# Substitutions in a nanobody designed against thioredoxin

The target is thioredoxin from Campylobacterota.

Target sequence: MKKITISLILIVLTLLAHDFGNVPEKKLSQIKKDRPLMVMIGKTHCIWCDSMAPQIKEIKEQYPKTVIYYMNVDKAPLDAINNNISELPVQLFYDKNGKEVARHVGYINKKGLLEYLRKYGVLVE

Starting nanobody, numbered sequentially and not by an antibody scheme: EVQLVESGGGLVQAGGSLRLSCVASGITISNAVMAWYRQPPGNERDWVATIFGSLEFYADSVKGRFTVSRDNAKNTLYLQMNSLEPEDTATYYCWDLNRKIWGQGTLVTVSS

Computed backbone of the complex, before any changes:
Amino acid sequence: MKKITISLILIVLTLLAHDFGNVPEKKLSQIKKDRPLMVMIGKTHCIWCDSMAPQIKEIKEQYPKTVIYYMNVDKAPLDAINNNISELPVQLFYDKNGKEVARHVGYINKKGLLEYLRKYGVLVE
Amino acid sequence: EVQLVESGGGLVQAGGSLRLSCVASGITISNAVMAWYRQPPGNERDWVATIFGSLEFYADSVKGRFTVSRDNAKNTLYLQMNSLEPEDTATYYCWDLNRKIWGQGTLVTVSS
Repeated sequence: MKKITISLILIVLTLLAHDFGNVPEKKLSQIKKDRPLMVMIGKTHCIWCDSMAPQIKEIKEQYPKTVIYYMNVDKAPLDAINNNISELPVQLFYDKNGKEVARHVGYINKKGLLEYLRKYGVLVE
Repeated sequence: EVQLVESGGGLVQAGGSLRLSCVASGITISNAVMAWYRQPPGNERDWVATIFGSLEFYADSVKGRFTVSRDNAKNTLYLQMNSLEPEDTATYYCWDLNRKIWGQGTLVTVSS
């Protein structure tokens, strides 16, 4: 019983790794920035990015009108360079005019991320 | 005066290895976007690899064979090239994207 339970937990964790749910993946240069939005910047095999993925998935599920994108820097190296992404993860916040109004570098949990989303007008309740 | 000086090029057999160096003077590269480009004979310069902070990016043609790294104490950028192929023959250039400065290049010839 414990062997089966351990295997199921490992399988579930593997299946949930890097799962952002309904958050679309796009390059920063391809995102139309005509509304307040957040972009989560990460890559595969990034522990802190993987730790944030389920929390961002929960936010998107709870606030489906809130606009969030994910960008994988390995698929978009020029976008990362042009936007000064030198560490991971990063969360970029844009206003309705496409201006970057804030960024956070590093891990931040769901509670802290919701505070940013509210502060910069991205959260749609 | 800001300079980037590449070294470590030469003639090597296919399957061999070389390490290129790019020594920077007059600037500190620790906060810079640093890259390697290469120009095959008769062709344009092609991007090879970039290092920015803790991130490394590679062209598909060199992934798994080449490694870019930086020694901040020596103010030096490196390119470790393994499993070299004849199509890797080129003049290799160091690039500082922030200052838009090229090095003079170092020639790598890979023979079959």

All structures and binding effects here are model predictions, so experiments might show something different.

## L55W

Binder L55, in CDR2, rests against target I85, S86 and L88. The first mutant replaces it with tryptophan.

Basically, L55W pushes predicted binding sharply downward. The mutant cannot be placed reliably on the target, so there are no new contacts to interpret. One plausible reading is that a broad, rigid ring cannot occupy the space that suits a branched leucine. The starting design remains the parent sequence, the one on which the next mutant is built.

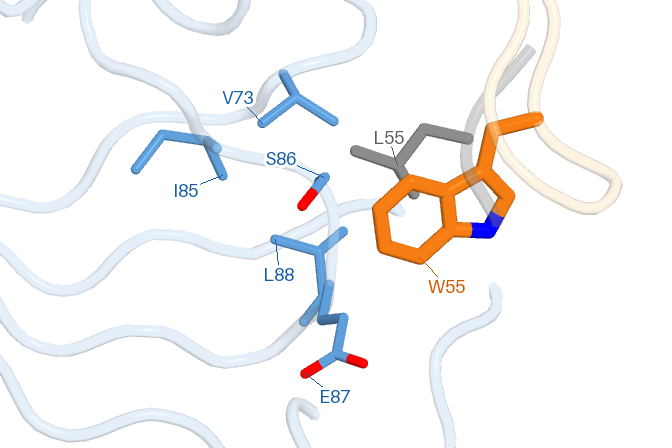
L55W beside target V73, I85, S86, E87 and L88, with the old side chain in gray, the new one in orange and target residues in blue. Dashes in these pictures mark polar contacts in a single prediction; the text follows the consensus of the predictions, so the two can differ.

## T50V

Binder T50, also in CDR2, lies against target I81. Valine has nearly the same shape, with a methyl in place of the hydroxyl.

My guess from the modelling is that T50V leaves binding about unchanged. V50 still meets target I81, which suggests that the compact, branched shape matters more than the hydroxyl. The parent sequence keeps T50.

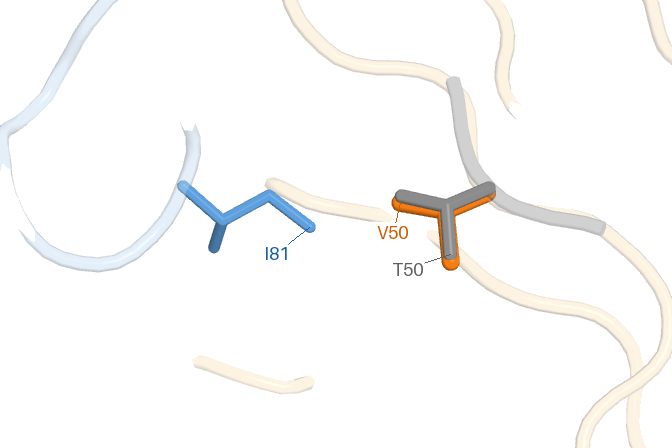
T50V next to target I81.

## F57R

The ring of binder F57, in CDR2, touches target V73, P77 and I81. Arginine puts a flexible, positively charged side chain there.

Predicted binding after F57R is far weaker, and no dependable bound arrangement emerges. Those target side chains are all nonpolar, so they probably offer little compensation for stripping water from a charge. F57 stays.

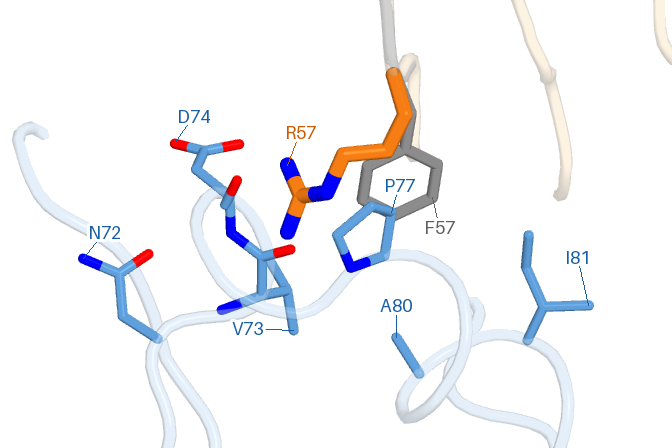
F57R, laid onto the pose of the parent sequence, with target N72, V73, D74, P77, A80 and I81.

## F52Q

Binder F52, in CDR2, leans on target loop residues N84, I85 and S86. Glutamine exchanges its ring for a slimmer side chain ending in an amide.

The F52Q mutant is expected to bind far more strongly than the parent sequence. Q52 forms a hydrogen bond to the backbone of target I85. Elsewhere, binder L55 gains contact with target E87 and binder framework residue K63 hydrogen-bonds to the backbone of target D74, while binder V33 loses touch with target I81.

An exposed loop offers backbone groups that an amide can pair with and a phenyl ring cannot. That likely contributes, as may the adjustments elsewhere in the interface. F52Q is carried forward.

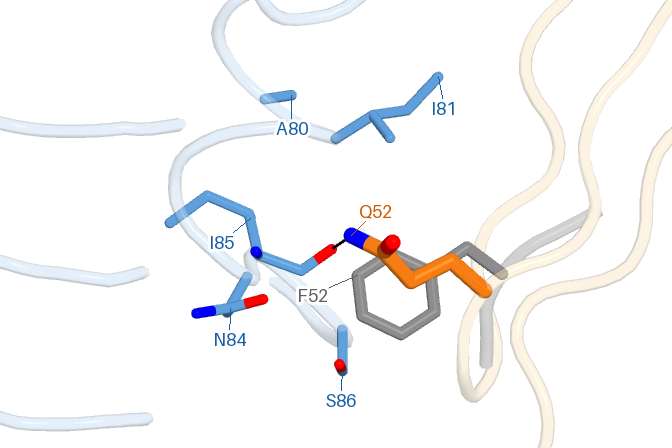
F52Q with target A80, I81, N84, I85 and S86.

## L55F

In the new parent sequence, binder L55 lies along target I85, S86, E87 and L88. Phenylalanine keeps the position hydrophobic and makes it aromatic.

L55F, when placed in the parent sequence, shifts predicted binding very unfavorably. The model finds no convincing complex. Together with L55W, this suggests that hydrophobicity is not enough and that the loop favors leucine's shape over a flat ring. L55 is retained.

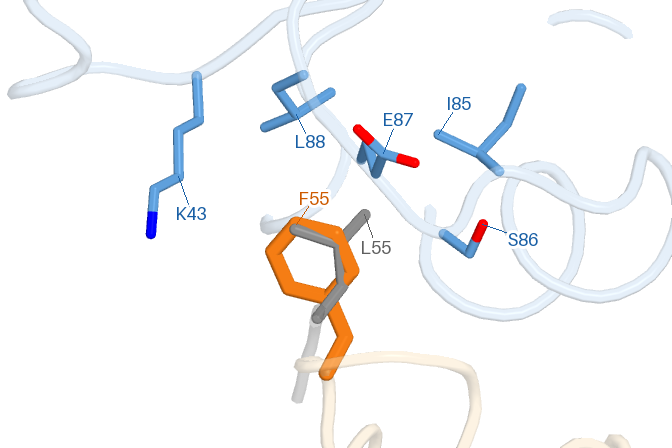
L55F with target K43, I85, S86, E87 and L88.

## F57K

Binder F57 now covers target V73, P77, A80 and I81. Lysine offers a hydrocarbon stem tipped with a positive charge.

F57K yields a binder predicted to grip the target far less firmly than the parent sequence does. Its position on the target is uncertain. As with arginine, the likely cost is losing a broad ring while bringing charge to a nonpolar patch. The substitution is dropped.

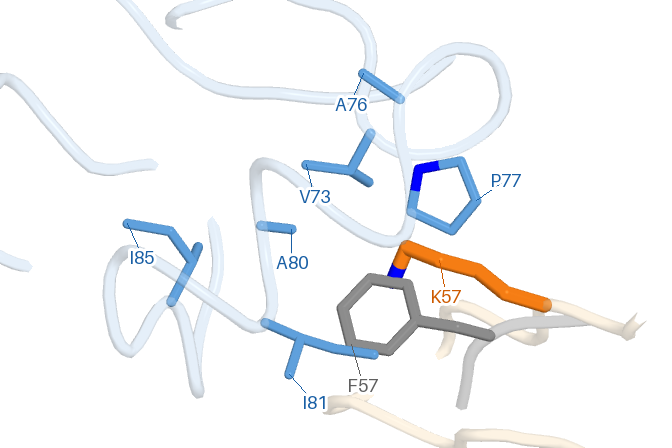
F57K among target V73, A76, P77, A80, I81 and I85.

## Q52R

Binder Q52 hydrogen-bonds to the backbone of target I85. Arginine can also donate hydrogen bonds, and is longer and charged.

Basically, Q52R pushes computed binding downward. R52 hydrogen-bonds to target N84 and rests against N84 and S86, but the link to the I85 backbone is gone. The longer side chain may overshoot that partner, and its new contacts apparently do not make up the difference. Q52 stays.

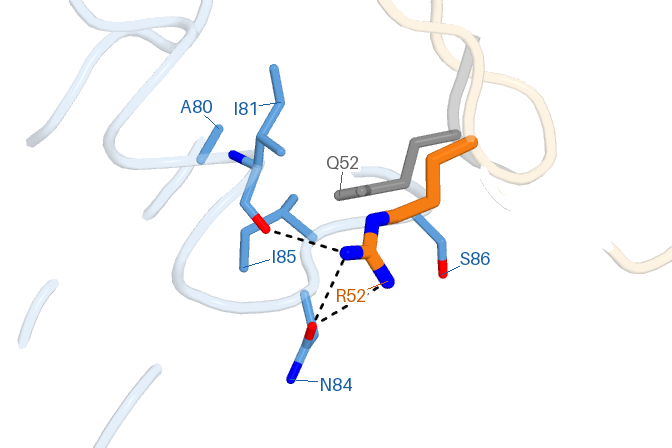
Q52R near target A80, I81, N84, I85 and S86.

## G53D

Binder G53, in CDR2, only grazes target S86. Aspartate adds a short acidic side chain where there was none.

My guess, following the prediction, is that G53D greatly weakens binding. With no trustworthy structure, the cause is open. Glycine may allow a backbone shape or close approach that other residues cannot, and nearby target E87 could also repel the charge. The parent sequence keeps G53.

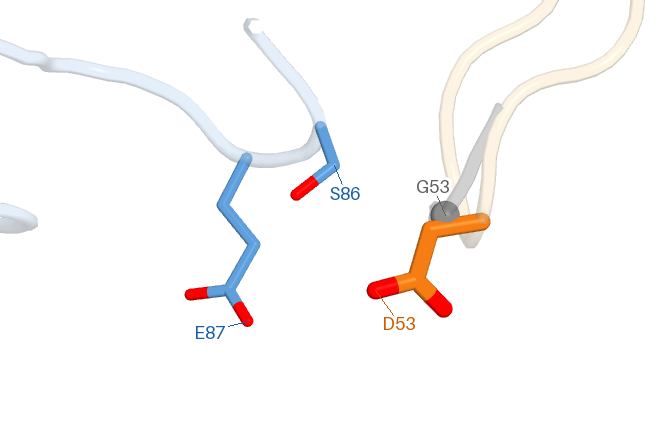
G53D beside target S86 and E87.

## F57W

Binder F57 sits on target V73, P77, A80 and I81. Tryptophan enlarges the ring system and adds an NH donor.

Modelled binding after F57W is weaker. W57 hydrogen-bonds to the backbone of target V73 and still covers P77, A80 and I81. Binder V33 and Q52 gain contact with target I81, but binder W47, T50 and L55 lose their respective contacts with target P77, I81 and E87. The larger ring seems to win its hydrogen bond at the expense of its neighbors' fit. It is not kept.

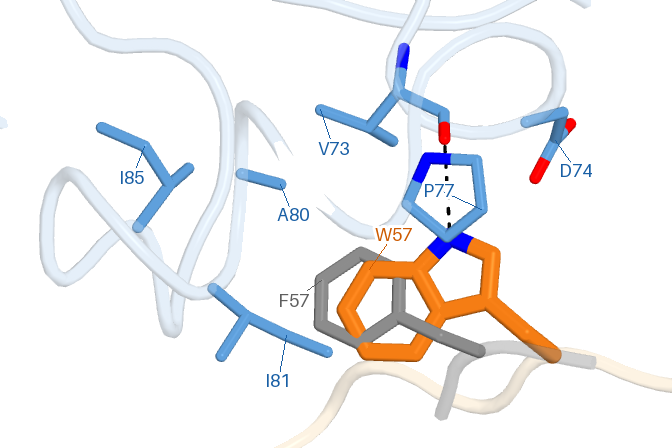
F57W with target V73, D74, P77, A80, I81 and I85.

## Q52W

Binder Q52 reaches the backbone of target I85 through its amide. This mutant puts tryptophan in its place.

The Q52W mutant is predicted to show far weaker binding than the parent sequence, and it settles into no reliable pose. Phenylalanine also fares much worse than glutamine here, so the site probably suits a slender polar group better than a bulky ring. Q52 remains.

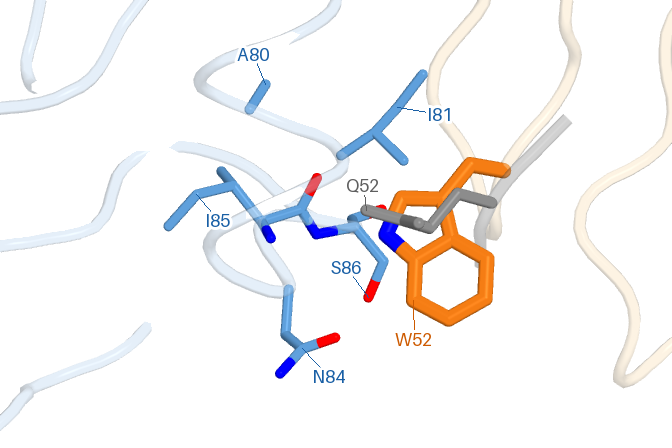
Q52W alongside target A80, I81, N84, I85 and S86.

## T50S

Binder T50 contacts target I81. Serine keeps its hydroxyl and removes its methyl group.

Placed in the parent sequence, T50S shifts predicted binding steeply for the worse, leaving the bound geometry unresolved. Compare it with T50V, where giving up the hydroxyl makes little difference. The pair suggests that threonine's methyl branch is the useful part, perhaps because it fills space against target I81. T50 stays.

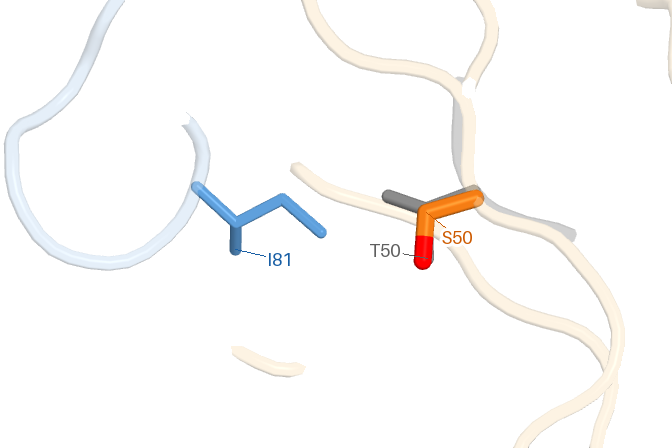
T50S beside target I81.

## L55H

Binder L55 runs along the target loop from I85 to L88. Histidine introduces a small, polar aromatic ring.

L55H yields a binder expected to hold the target much less firmly than the parent sequence does. No credible complex is available to inspect. Tryptophan, phenylalanine and histidine differ in size and polarity but are all flat, which again points to leucine's aliphatic shape. The parent sequence is unchanged.

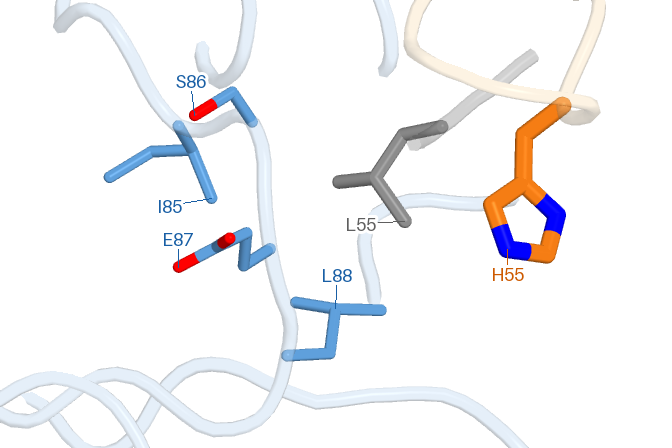
L55H with target I85, S86, E87 and L88.

## F57Y

Binder F57 meets target V73, P77, A80 and I81. Tyrosine adds a hydroxyl at the tip of the same ring.

Basically, F57Y pushes predicted binding upward. Y57 preserves all of those contacts and adds a hydrogen bond to the backbone of target I85, while binder Q52 gains contact with target S86. The likely advantage is that the hydroxyl reaches a polar partner while the ring stays on the nonpolar patch. The parent sequence now carries F52Q+F57Y.

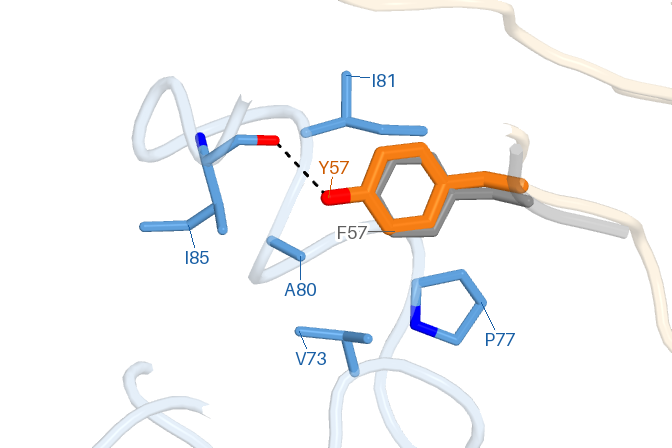
F57Y among target V73, P77, A80, I81 and I85.

## T50P

Binder T50 rests on target I81. Proline is similar in size, with a side chain that closes onto the backbone nitrogen.

My guess from the computed result is that T50P weakens binding severely. The model cannot position this mutant with any certainty. Proline removes a backbone NH and restricts backbone angles, so it may distort the strand leading into the CDR2 loop, besides lacking threonine's branch. T50 is retained.

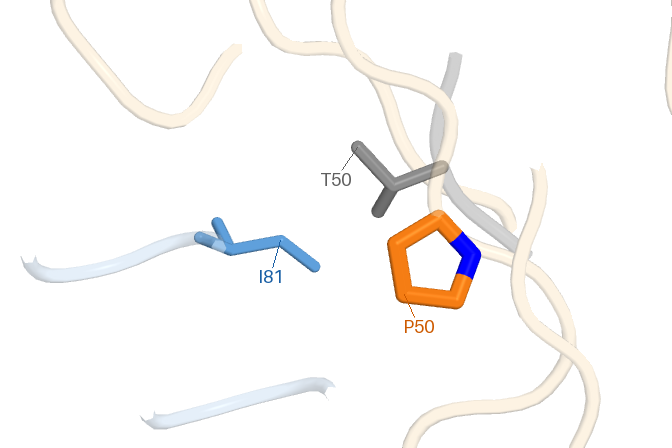
T50P near target I81.

## L97R

Binder L97, in CDR3, makes only glancing contact with target I81. Arginine has a longer reach and a charged, hydrogen-bonding tip.

Predicted binding after L97R is stronger. R97 hydrogen-bonds to the backbone of target I81 and to target N84. Here the target helix gives way to a loop, and such places often leave carbonyl oxygens free to accept hydrogen bonds. That may explain why arginine suits this position but not binder position 57. L97R joins F52Q+F57Y in the parent sequence.

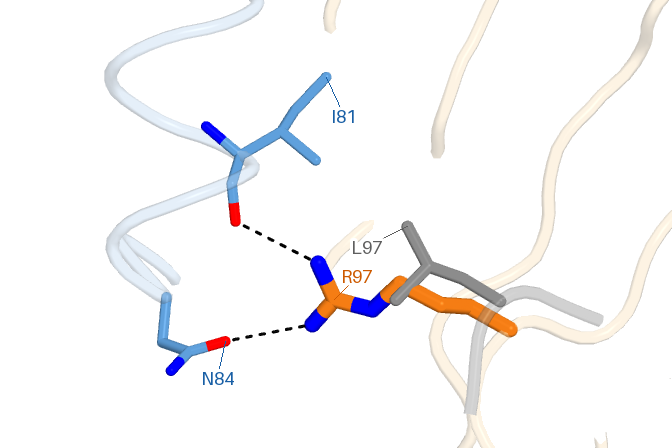
L97R with target I81 and N84.

## Y57W

Binder Y57 covers target V73, P77, A80 and I81 and hydrogen-bonds to the backbone of target I85. Tryptophan now enters a background that includes R97.

The Y57W mutant is expected to bind far more weakly than the parent sequence. W57 touches the same nonpolar residues, but its hydrogen bond goes to the backbone of target V73. Binder V33 and Q52 gain contact with target I81, while binder framework residue W47 loses target P77, L78 and I81. As with F57W, the extra bulk appears to disturb neighboring packing, and this time the bond to I85 is forfeited too. Y57 stays.

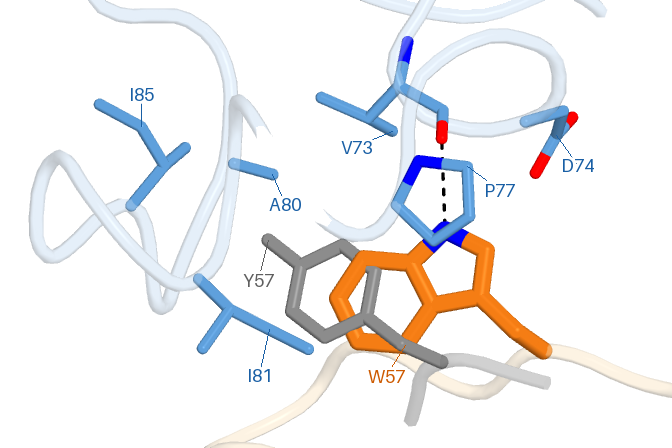
Y57W with target V73, D74, P77, A80, I81 and I85.

## Y57S

Binder Y57 lays its ring on target V73, P77, A80 and I81 and bonds to the target I85 backbone. Serine has a hydroxyl on a much shorter side chain.

Y57S, when placed in the parent sequence, causes a large unfavorable shift in modelled binding. No well-defined complex results. Serine is presumably too short either to cover the patch or to put its hydroxyl where tyrosine does. The substitution is discarded.

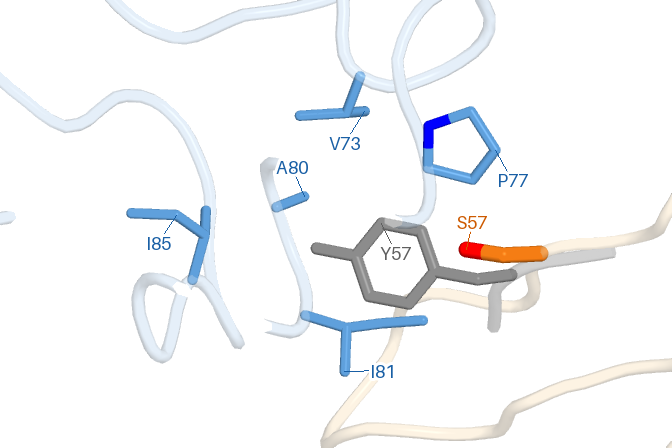
Y57S beside target V73, P77, A80, I81 and I85.

## T50M

Binder T50 sits against target I81. Methionine is longer, unbranched and nonpolar.

T50M yields a binder computed to grip the target far less firmly than the parent sequence does. M50 still touches target I81, and binder Q52 gains contact with target N84, but binder R97 loses its hydrogen bond to N84. These modest changes do not fully explain so large a drop, though a longer side chain may crowd a space suited to threonine or valine. T50 remains.

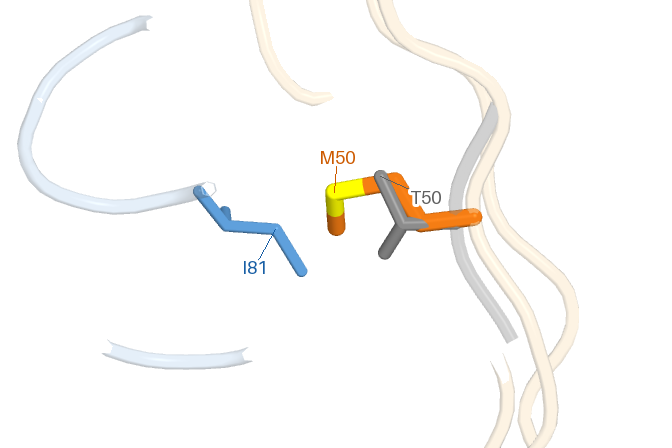
T50M next to target I81.

## G53N

Binder G53 just brushes target S86. Asparagine resembles aspartate in size and carries no charge.

Basically, G53N pushes predicted binding far downward. N53 rests against target S86 and hydrogen-bonds to its backbone and to target E87. However, binder Q52 loses its bond to the target I85 backbone, and binder S54 loses its backbone-to-backbone bond with target S86.

Because neutral asparagine also fares badly, charge alone is unlikely to explain the results at this position. Adding a side chain probably disturbs the alignment of CDR2 with the target loop. G53 is kept.

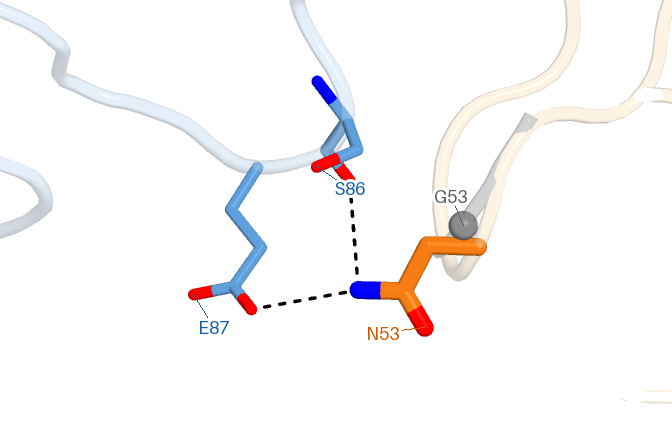
G53N with target S86 and E87.

## F52Q+F57Y+L97R

The best design overall carries F52Q+F57Y+L97R. It is predicted to bind far better than the starting nanobody, and its interface is modelled with confidence.

Final sequence: EVQLVESGGGLVQAGGSLRLSCVASGITISNAVMAWYRQPPGNERDWVATIQGSLEYYADSVKGRFTVSRDNAKNTLYLQMNSLEPEDTATYYCWDRNRKIWGQGTLVTVSS

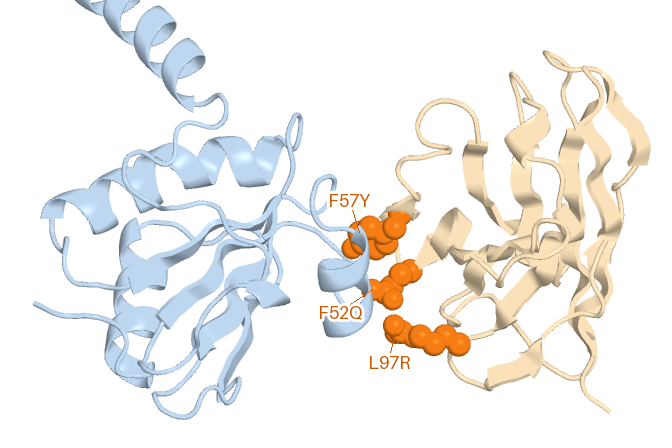
The whole final complex, with the target in pale blue, the binder in pale orange and the side chains from F52Q+F57Y+L97R as orange spheres.

## What this target wants from a binder

The predictions favor a binder that closely covers the nonpolar patch formed by target V73 and helical residues P77, L78, A80 and I81. Binder position 57 does best with tyrosine, whose ring covers much of the patch while its hydroxyl reaches the target I85 backbone. Charged, small or bulkier replacements lower predicted binding. Binder position 50 favors a compact, beta-branched threonine or valine against target I81, and disfavors serine, proline and methionine. Binder W47 adds packing here, though no mutant tests it.

Along the target loop from N84 to L88, the predictions favor hydrogen bonds to the backbone. Glutamine at binder position 52 supplies one and outperforms arginine and the aromatic residues tried. Binder S54 pairs with the target S86 backbone, an arrangement that glycine at binder position 53 seems to permit. Binder position 55 favors leucine over every ring tried, although other aliphatic residues are untested.

Beyond CDR2, arginine is favored over leucine at binder position 97, where it reaches target N84 and the I81 backbone. Binder K63, never substituted, bonds to the target D74 backbone. Overall, the predictions favor adding polar contacts while preserving the existing fit, and avoiding substitutions such as G53N or Y57W that gain a hydrogen bond while displacing established ones.